# Reshaping a minibinder for pseudoazurin

A phenylalanine sits on a loop of pseudoazurin, a bacterial copper protein that carries electrons. The first two helices of a 69-residue minibinder were modelled against it. All structures and outcomes here are computed predictions, and none was measured experimentally.

Target sequence: MKLSRQILFATSITLAAIIVPRFATAAEHIVEMRNKDDAGNTMVFQPGFVKVEAGDTVKFVPTDKSHNAESVREVWPEGVAPVKGGFSKEVVFNAEKEGLYVLKCAPHYGMGMVVLVQVGKPVNLDQIKEYKATGLAKKRLDGEIAKVVQ

Starting binder: SLLRRLLKNFKGYLEKEKEEDPEEMREAVEEMREEMRELLEEYKGNPEKYKELEEVFREFEEFVKKLEA

Predicted structure:
Amino acid sequence: MKLSRQILFATSITLAAIIVPRFATAAEHIVEMRNKDDAGNTMVFQPGFVKVEAGDTVKFVPTDKSHNAESVREVWPEGVAPVKGGFSKEVVFNAEKEGLYVLKCAPHYGMGMVVLVQVGKPVNLDQIKEYKATGLAKKRLDGEIAKVVQ
Amino acid sequence: SLLRRLLKNFKGYLEKEKEEDPEEMREAVEEMREEMRELLEEYKGNPEKYKELEEVFREFEEFVKKLEA
């Protein structure tokens, strides 16, 4: 009976740790400027509330003519440049700093045409609590504020 | 009426833009003229609405005259 010596060579292949990249892909959010929404409310941004992440953009689109989107300075994080879109023009808001941003349609603010953009955490809640809106703008803004995510 | 309320609000907007951004004011006036002309054409078959729209246009043009004076 032949006894054979087997020499076993074990080659260990160490797998390097797989680095799973994490991407924050910037998103574009559309807000329409409309004469009427699907529920029959007049002079609206649609949606009237949008939550986005820092690095996203919000594009205000004049689905109907005769609207604009511009900053309400009273609810605008400190050090962030204001937005003023032209009449019947598209305008882009670059959402870089966390907080609450109120925009209006200037010709239709008296008819309650307001939008609330939340970028990340609502760090300036005191601004919106102190803001004195009246009439339909107040009613709509109160409804939008109720959607803020802490 | 809705047309009258829209006119009142637009007058206030134009008064503000005259002081803050006169070029934007002029652009907004011309865009509104174009829209009003389109509405008049659309409502040619409806005499009551056409008449109301004509009155609103006349008031708008008189306002613009004073604004640009």

Each candidate was built from, and compared with, the best design so far: the incumbent. Replaced residues always belong to the binder, and their contact partners to the target.

## Ala28 to Met, Glu35 to Thr, Glu38 to Lys

Ala28 rested on the target's Phe87, Glu35 hydrogen-bonded to Ser66, and Glu38 grazed Lys65. In a word, the prediction was worse. No reliable pose emerged, so crowding at Phe87 or repulsion from Lys65 remained guesses.

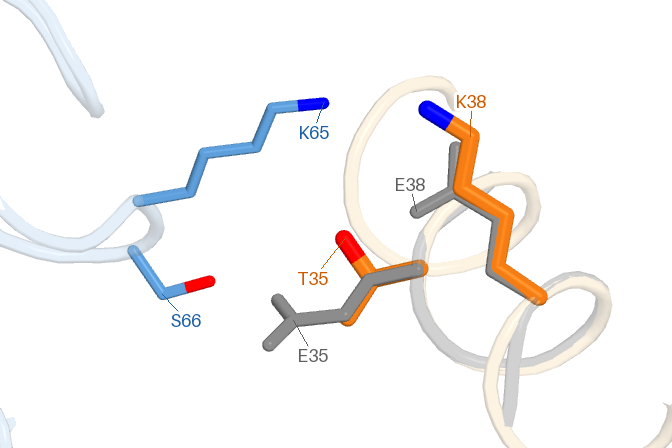
Glu35 to Thr and Glu38 to Lys on the earlier pose, with old side chains gray, new ones orange, and target Lys65 and Ser66 blue. Each close-up shows one of several predicted models, with close polar atoms joined by dashes; the description keeps to bonds found in a majority of the models.

## Leu6 to Lys, Glu17 to Lys, Asp21 to Glu

Leu6 lay against target Met43 and Met111, while Glu17 and Asp21 formed salt bridges with Lys84. The replacements were predicted to stabilize the complex, and all were carried forward.

Lys6 still touched Met43 and added hydrogen bonds with target Asn35, the Lys65 backbone and, through its own backbone, His108. Glu21 kept the bridge, although Lys17 put a like charge near Lys84. Lysine's greasy stem and polar tip may have suited the mixed surface around position 6.

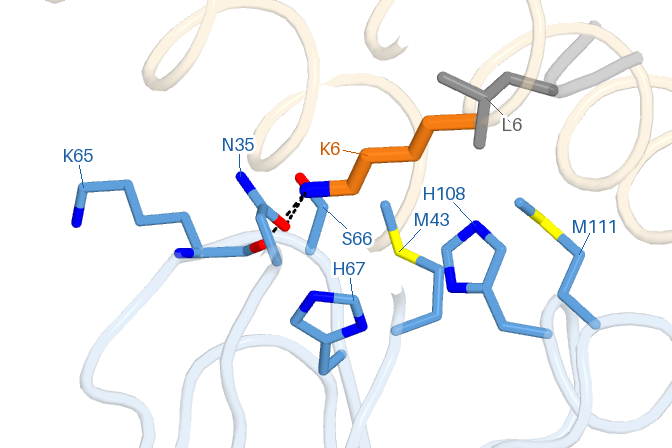
Leu6 to Lys among target Asn35, Met43, Lys65 and His108.

## Leu2 to Asn, Glu24 to Tyr, Ala28 to Ile

Leu2 touched target Thr42 and Met43, Glu24 paired with Lys84, and Ala28 met Phe87. Against the incumbent, this candidate was predicted to be far worse. It could not be placed confidently; perhaps a lost charge pair and extra bulk beside Phe87 contributed.

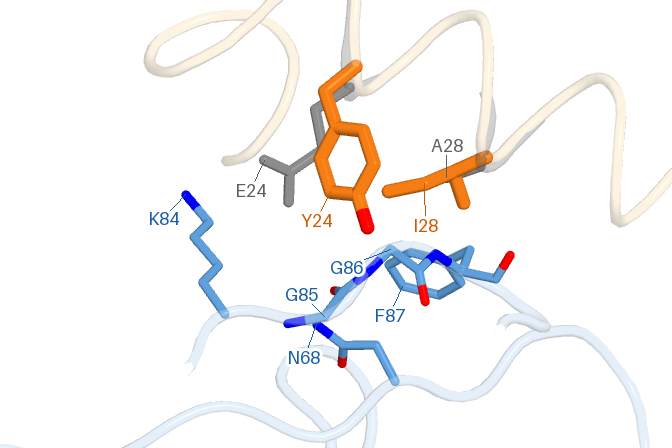
Glu24 to Tyr and Ala28 to Ile on the earlier pose, near target Lys84 and Phe87.

## Leu2 to Trp, Glu31 to Asn, Glu35 to Trp

Leu2 leaned on target Thr42 and Met43, Glu31 hydrogen-bonded to Ser88, and Glu35 to Asn35 and Ser66. Modelled binding was greatly diminished. The pose was uncertain, possibly because tryptophans were too bulky for these loops.

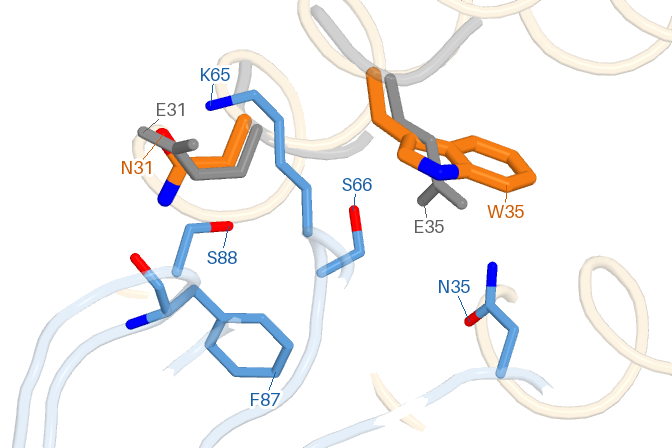
Glu31 to Asn and Glu35 to Trp on the earlier pose, near target Ser66 and Ser88.

## Leu2 to Met, Tyr13 to Trp, Met25 to Ala

Leu2 contacted target Thr42 and Met43, Tyr13 covered Phe87, Ala106 and Pro107, and Met25 had no lasting partner. The trio was a predicted gain for binding and became the incumbent.

Met2 additionally reached target Asn35, Trp13 kept tyrosine's partners, and Ala25 stayed clear. A flexible chain and a broader ring may have fitted more snugly, though neither was tested alone.

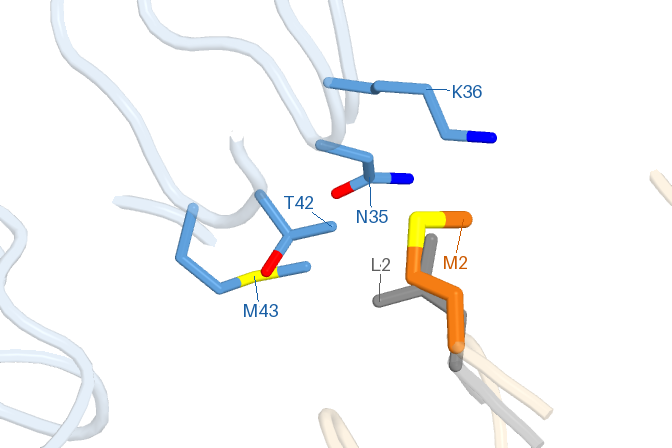
Leu2 to Met beside target Asn35, Thr42 and Met43.

## Lys17 to Glu, Ala25 to Met, Arg33 to Lys

Lys17 sat near target Lys84, while Ala25 and Arg33 made no steady contact. With these replacements, the target was expected to find the binder a looser partner. None of the new residues engaged it, but binder Glu34 lost Lys65 and Glu35 lost its bond to Asn35, suggesting an indirect effect.

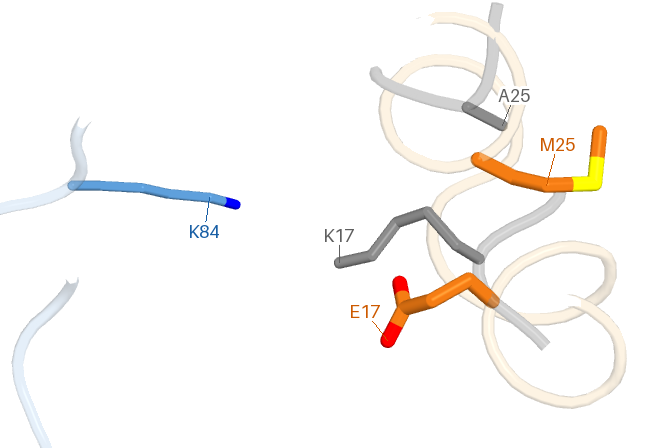
Lys17 to Glu and Ala25 to Met, with target Lys84.

## Glu35 to Asp, Leu39 to Ile

Glu35 hydrogen-bonded to target Asn35 and Ser66 and touched Lys65; Leu39 had no regular partner. The prediction, in a word, was neutral, and the incumbent stayed. The shorter Asp35 held Ser66 and Lys65 but lost Asn35. A new salt bridge from binder Glu31 to Lys89 may have offset this and other losses.

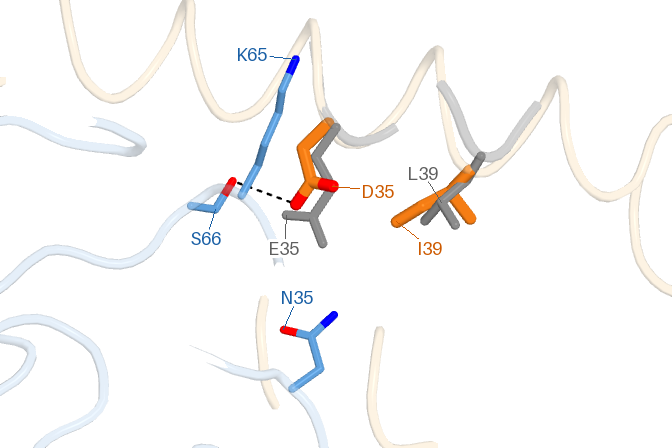
Glu35 to Asp and Leu39 to Ile, with target Asn35, Lys65 and Ser66.

## Met2 to Phe, Arg5 to Asp, Lys6 to Leu

Met2 touched target Asn35, Thr42 and Met43, Arg5 brushed Met111, and Lys6 bonded with Asn35, Lys65 and His108. The computed outcome was a strongly destabilized complex. No dependable pose resulted, plausibly in part because leucine's side chain cannot hydrogen-bond.

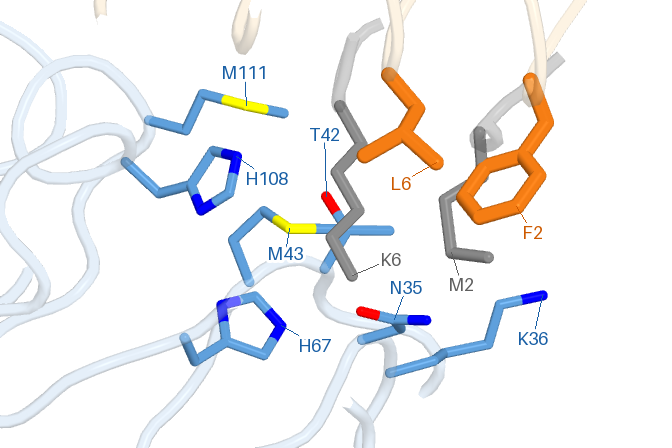
Lys6 to Leu and Met2 to Phe on the earlier pose, near target Met43 and His108.

## Met2 to Phe, Lys6 to Leu, Met36 to Ala

Met2 and Lys6 both lay on target Asn35 and Met43, while Met36 lacked a steady partner. Relative to the incumbent, the prediction was far worse, again without a trustworthy pose. Arg5 was intact here, pointing suspicion toward the shared pair of replacements.

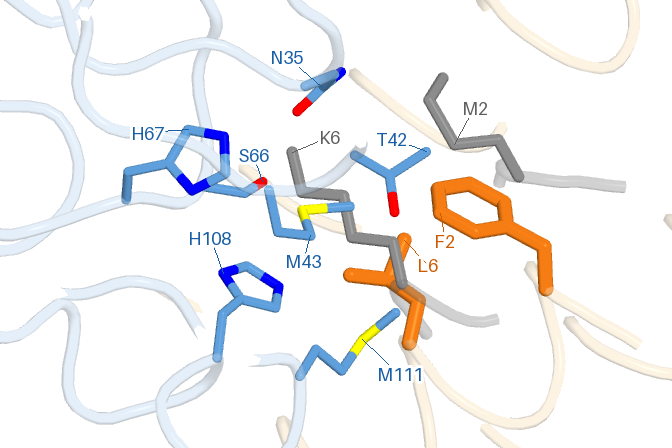
Lys6 to Leu and Met2 to Phe, with target Asn35, Met43 and Ser66.

## Met2 to Phe, Lys6 to Leu, Ala25 to Met

The same pair at target Asn35 and Met43 was replaced alongside Ala25, which made no lasting contact. Predicted binding was sharply diminished, and the pose was unresolved. The pair looked costly whatever accompanied it, though its members' effects could not be separated.

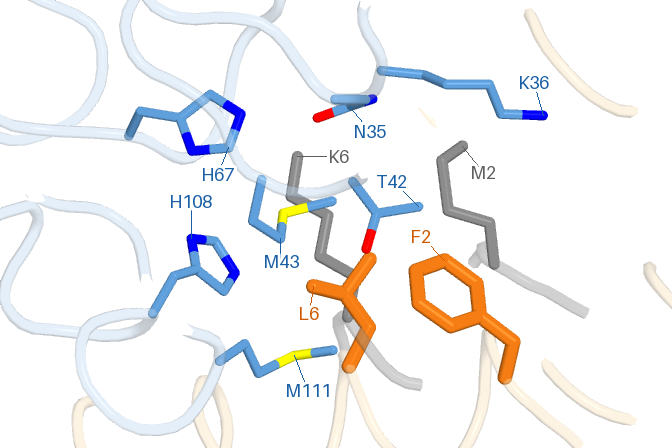
Lys6 to Leu and Met2 to Phe, with target Thr42, Met43 and Met111.

## Arg5 to Lys, Trp13 to Tyr, Glu35 to Thr

Arg5 skimmed target Met111, Trp13 covered Phe87, Ala106 and Pro107, and Glu35 bonded to Asn35 and Ser66. This was a large loss for modelled binding.

Lys5 settled on Met111 and Tyr13 kept the ring's partners, while Thr35 traded glutamate's hydrogen bonds for bonding to Ser88. The smaller ring, the missing acid or both may have mattered.

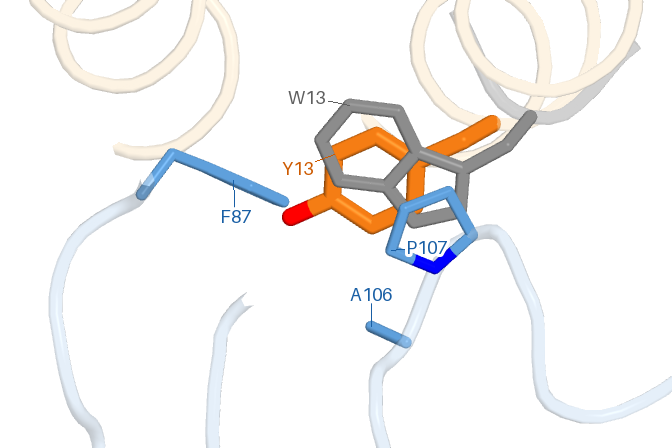
Trp13 to Tyr against target Phe87, Ala106 and Pro107.

## Phe10 to Asp, Glu35 to Asp

Phe10 rested on target Pro107, and Glu35 bonded to Asn35 and Ser66. With both replaced, the binder was predicted to be a far tighter partner, and it became the incumbent.

Asp10 hydrogen-bonded to target His108, and Asp35 to Asn35 despite the nearby Asp64. Binder Lys6 switched from Asn35 to Ser66, while Asn9 and Trp13 bonded to the backbones of Pro107 and Ala106, respectively. A small acid at position 10 may have let the first helix seat better, although neither replacement was isolated.

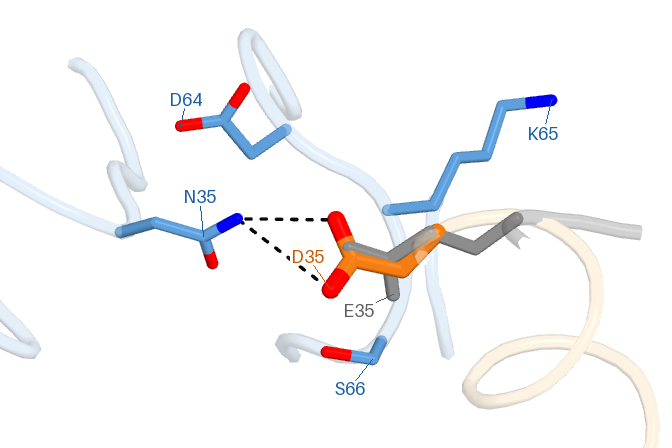
Glu35 to Asp among target Asn35, Asp64, Lys65 and Ser66.

## Glu24 to Leu, Met32 to Arg, Lys49 to Phe

Glu24 bridged to target Lys84 and touched Phe87, Met32 lay across Ser66 and Pro107, and Lys49 neared Lys36. The prediction, in brief, was far worse. Leu24 kept only Phe87, Arg32 scarcely reached Ser66, and Phe49 found no partner. Losing the bridge and the packing probably outweighed any relief from like charges.

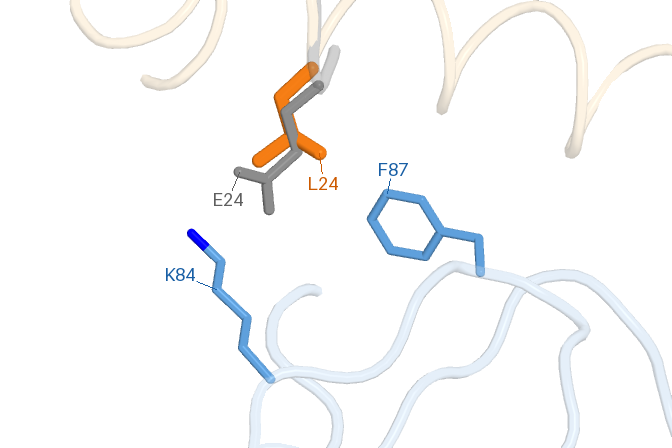
Glu24 to Leu beside target Lys84 and Phe87.

## Glu31 to Val, Asp35 to Thr, Leu39 to Ser

Glu31 hydrogen-bonded to target Ser88, and Asp35 to Asn35, which Leu39 grazed. These replacements were predicted to destabilize the complex severely.

Val31 touched Ser66 and Phe87, Thr35 bonded to Ser66, and Ser39 stayed clear. Binder Lys6 and Met32 both lost Ser66, so the branched newcomers may have displaced useful neighbours.

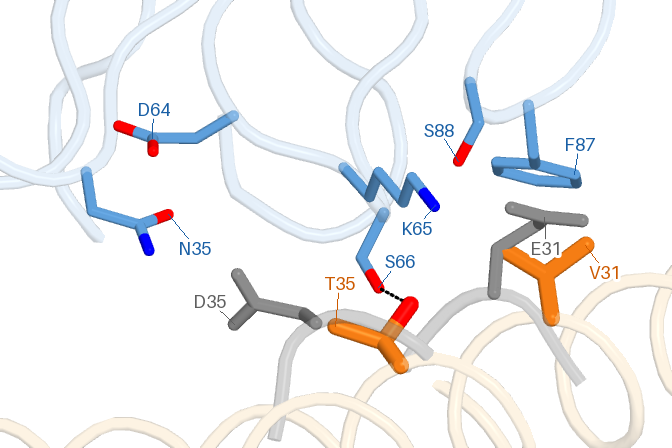
Glu31 to Val and Asp35 to Thr, with target Asn35, Ser66 and Ser88.

## Met2 to Phe, Lys6 to Leu, Asp35 to Glu

Met2 and Lys6 shared target Met43, Lys6 bonded to Ser66, and Asp35 to Asn35. Compared with the incumbent, the computed result was worse. Phe2 and Leu6 both reached Met111, and Glu35 added a bond to the Lys65 backbone, but these apparently did not repay the loss of lysine's polar tip.

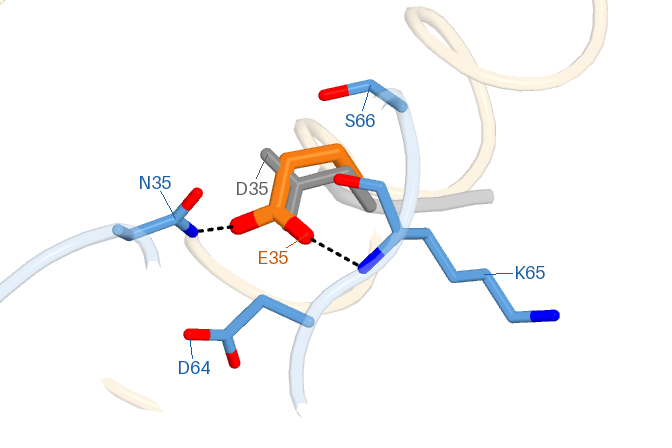
Asp35 to Glu near target Asn35, Asp64 and Lys65.

## Lys6 to Gln, Glu31 to Asn, Met32 to Leu

Lys6 bonded to target Ser66 and Glu31 to Ser88, while Met32 spanned Ser66 and Pro107. Expected binding was much diminished. With no convincing pose the cause was unclear, though each new side chain had less reach.

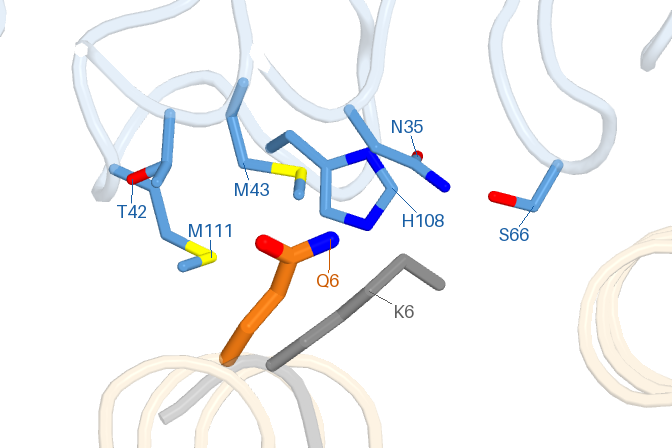
Lys6 to Gln on the earlier pose, near target Met43, Ser66 and His108.

## Lys6 to Leu, Met32 to Ile

Lys6 engaged target Met43 and Ser66, and Met32 pressed against Ser66 and Pro107. The pair was a heavy loss for predicted binding. Leu6 touched Met43 and Met111, while Ile32 made only a backbone hydrogen bond to Ser66. Greasiness alone seemingly could not replace lysine's bond and methionine's shape.

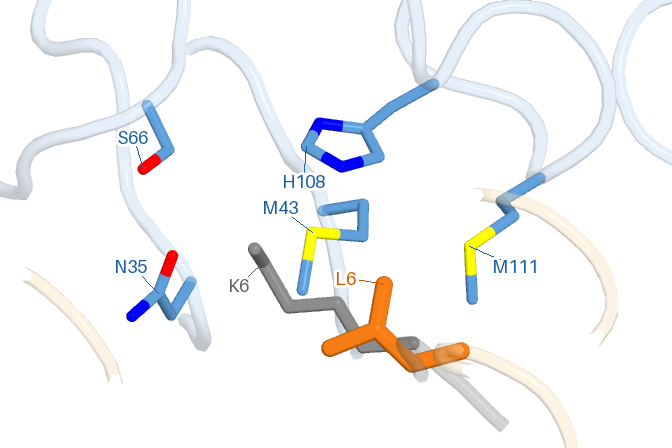
Lys6 to Leu beside target Met43, Ser66 and Met111.

## What pseudoazurin wants from a binder

The overall best was the candidate that introduced Phe10 to Asp and Glu35 to Asp, having inherited Met2, Lys6, Trp13, Lys17, Glu21 and Ala25. It was predicted to be far better than the start, with a confidently modelled interface.

Final binder: SMLRRKLKNDKGWLEKKKEEEPEEAREAVEEMREDMRELLEEYKGNPEKYKELEEVFREFEEFVKKLEA

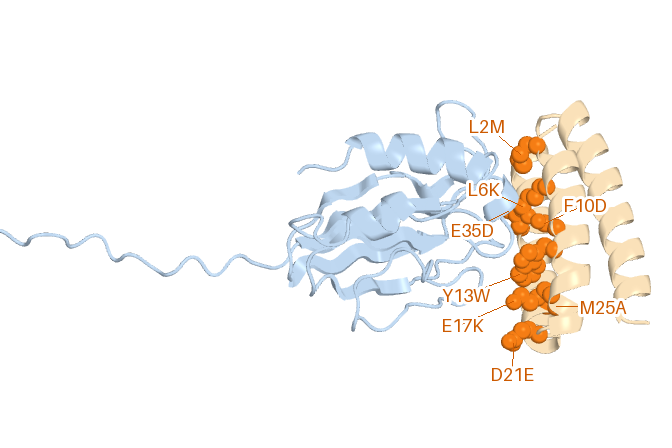
The final complex, with the target pale blue, the binder pale orange, and side chains differing from the start as orange spheres.

Because replacements came in groups, each position's preference is an inference. On the binder's first helix, the predictions favored methionine at 2 against Thr42 and Met43, lysine at 6 reaching Ser66, a small acid at 10 for His108, and a broad aromatic at 13 over Ala106 and Pro107.

On the second helix, they favored glutamate at 24 for Lys84, a small residue at 28 beside Phe87, glutamate at 31 for Ser88, flexible methionine at 32 across Ser66 and Pro107, and acids at 35 and 38 near Asn35 and Lys65.

They disfavored candidates that put an aromatic at 2, enlarged Ala28, gave up Lys6 or Met32, or removed those acids.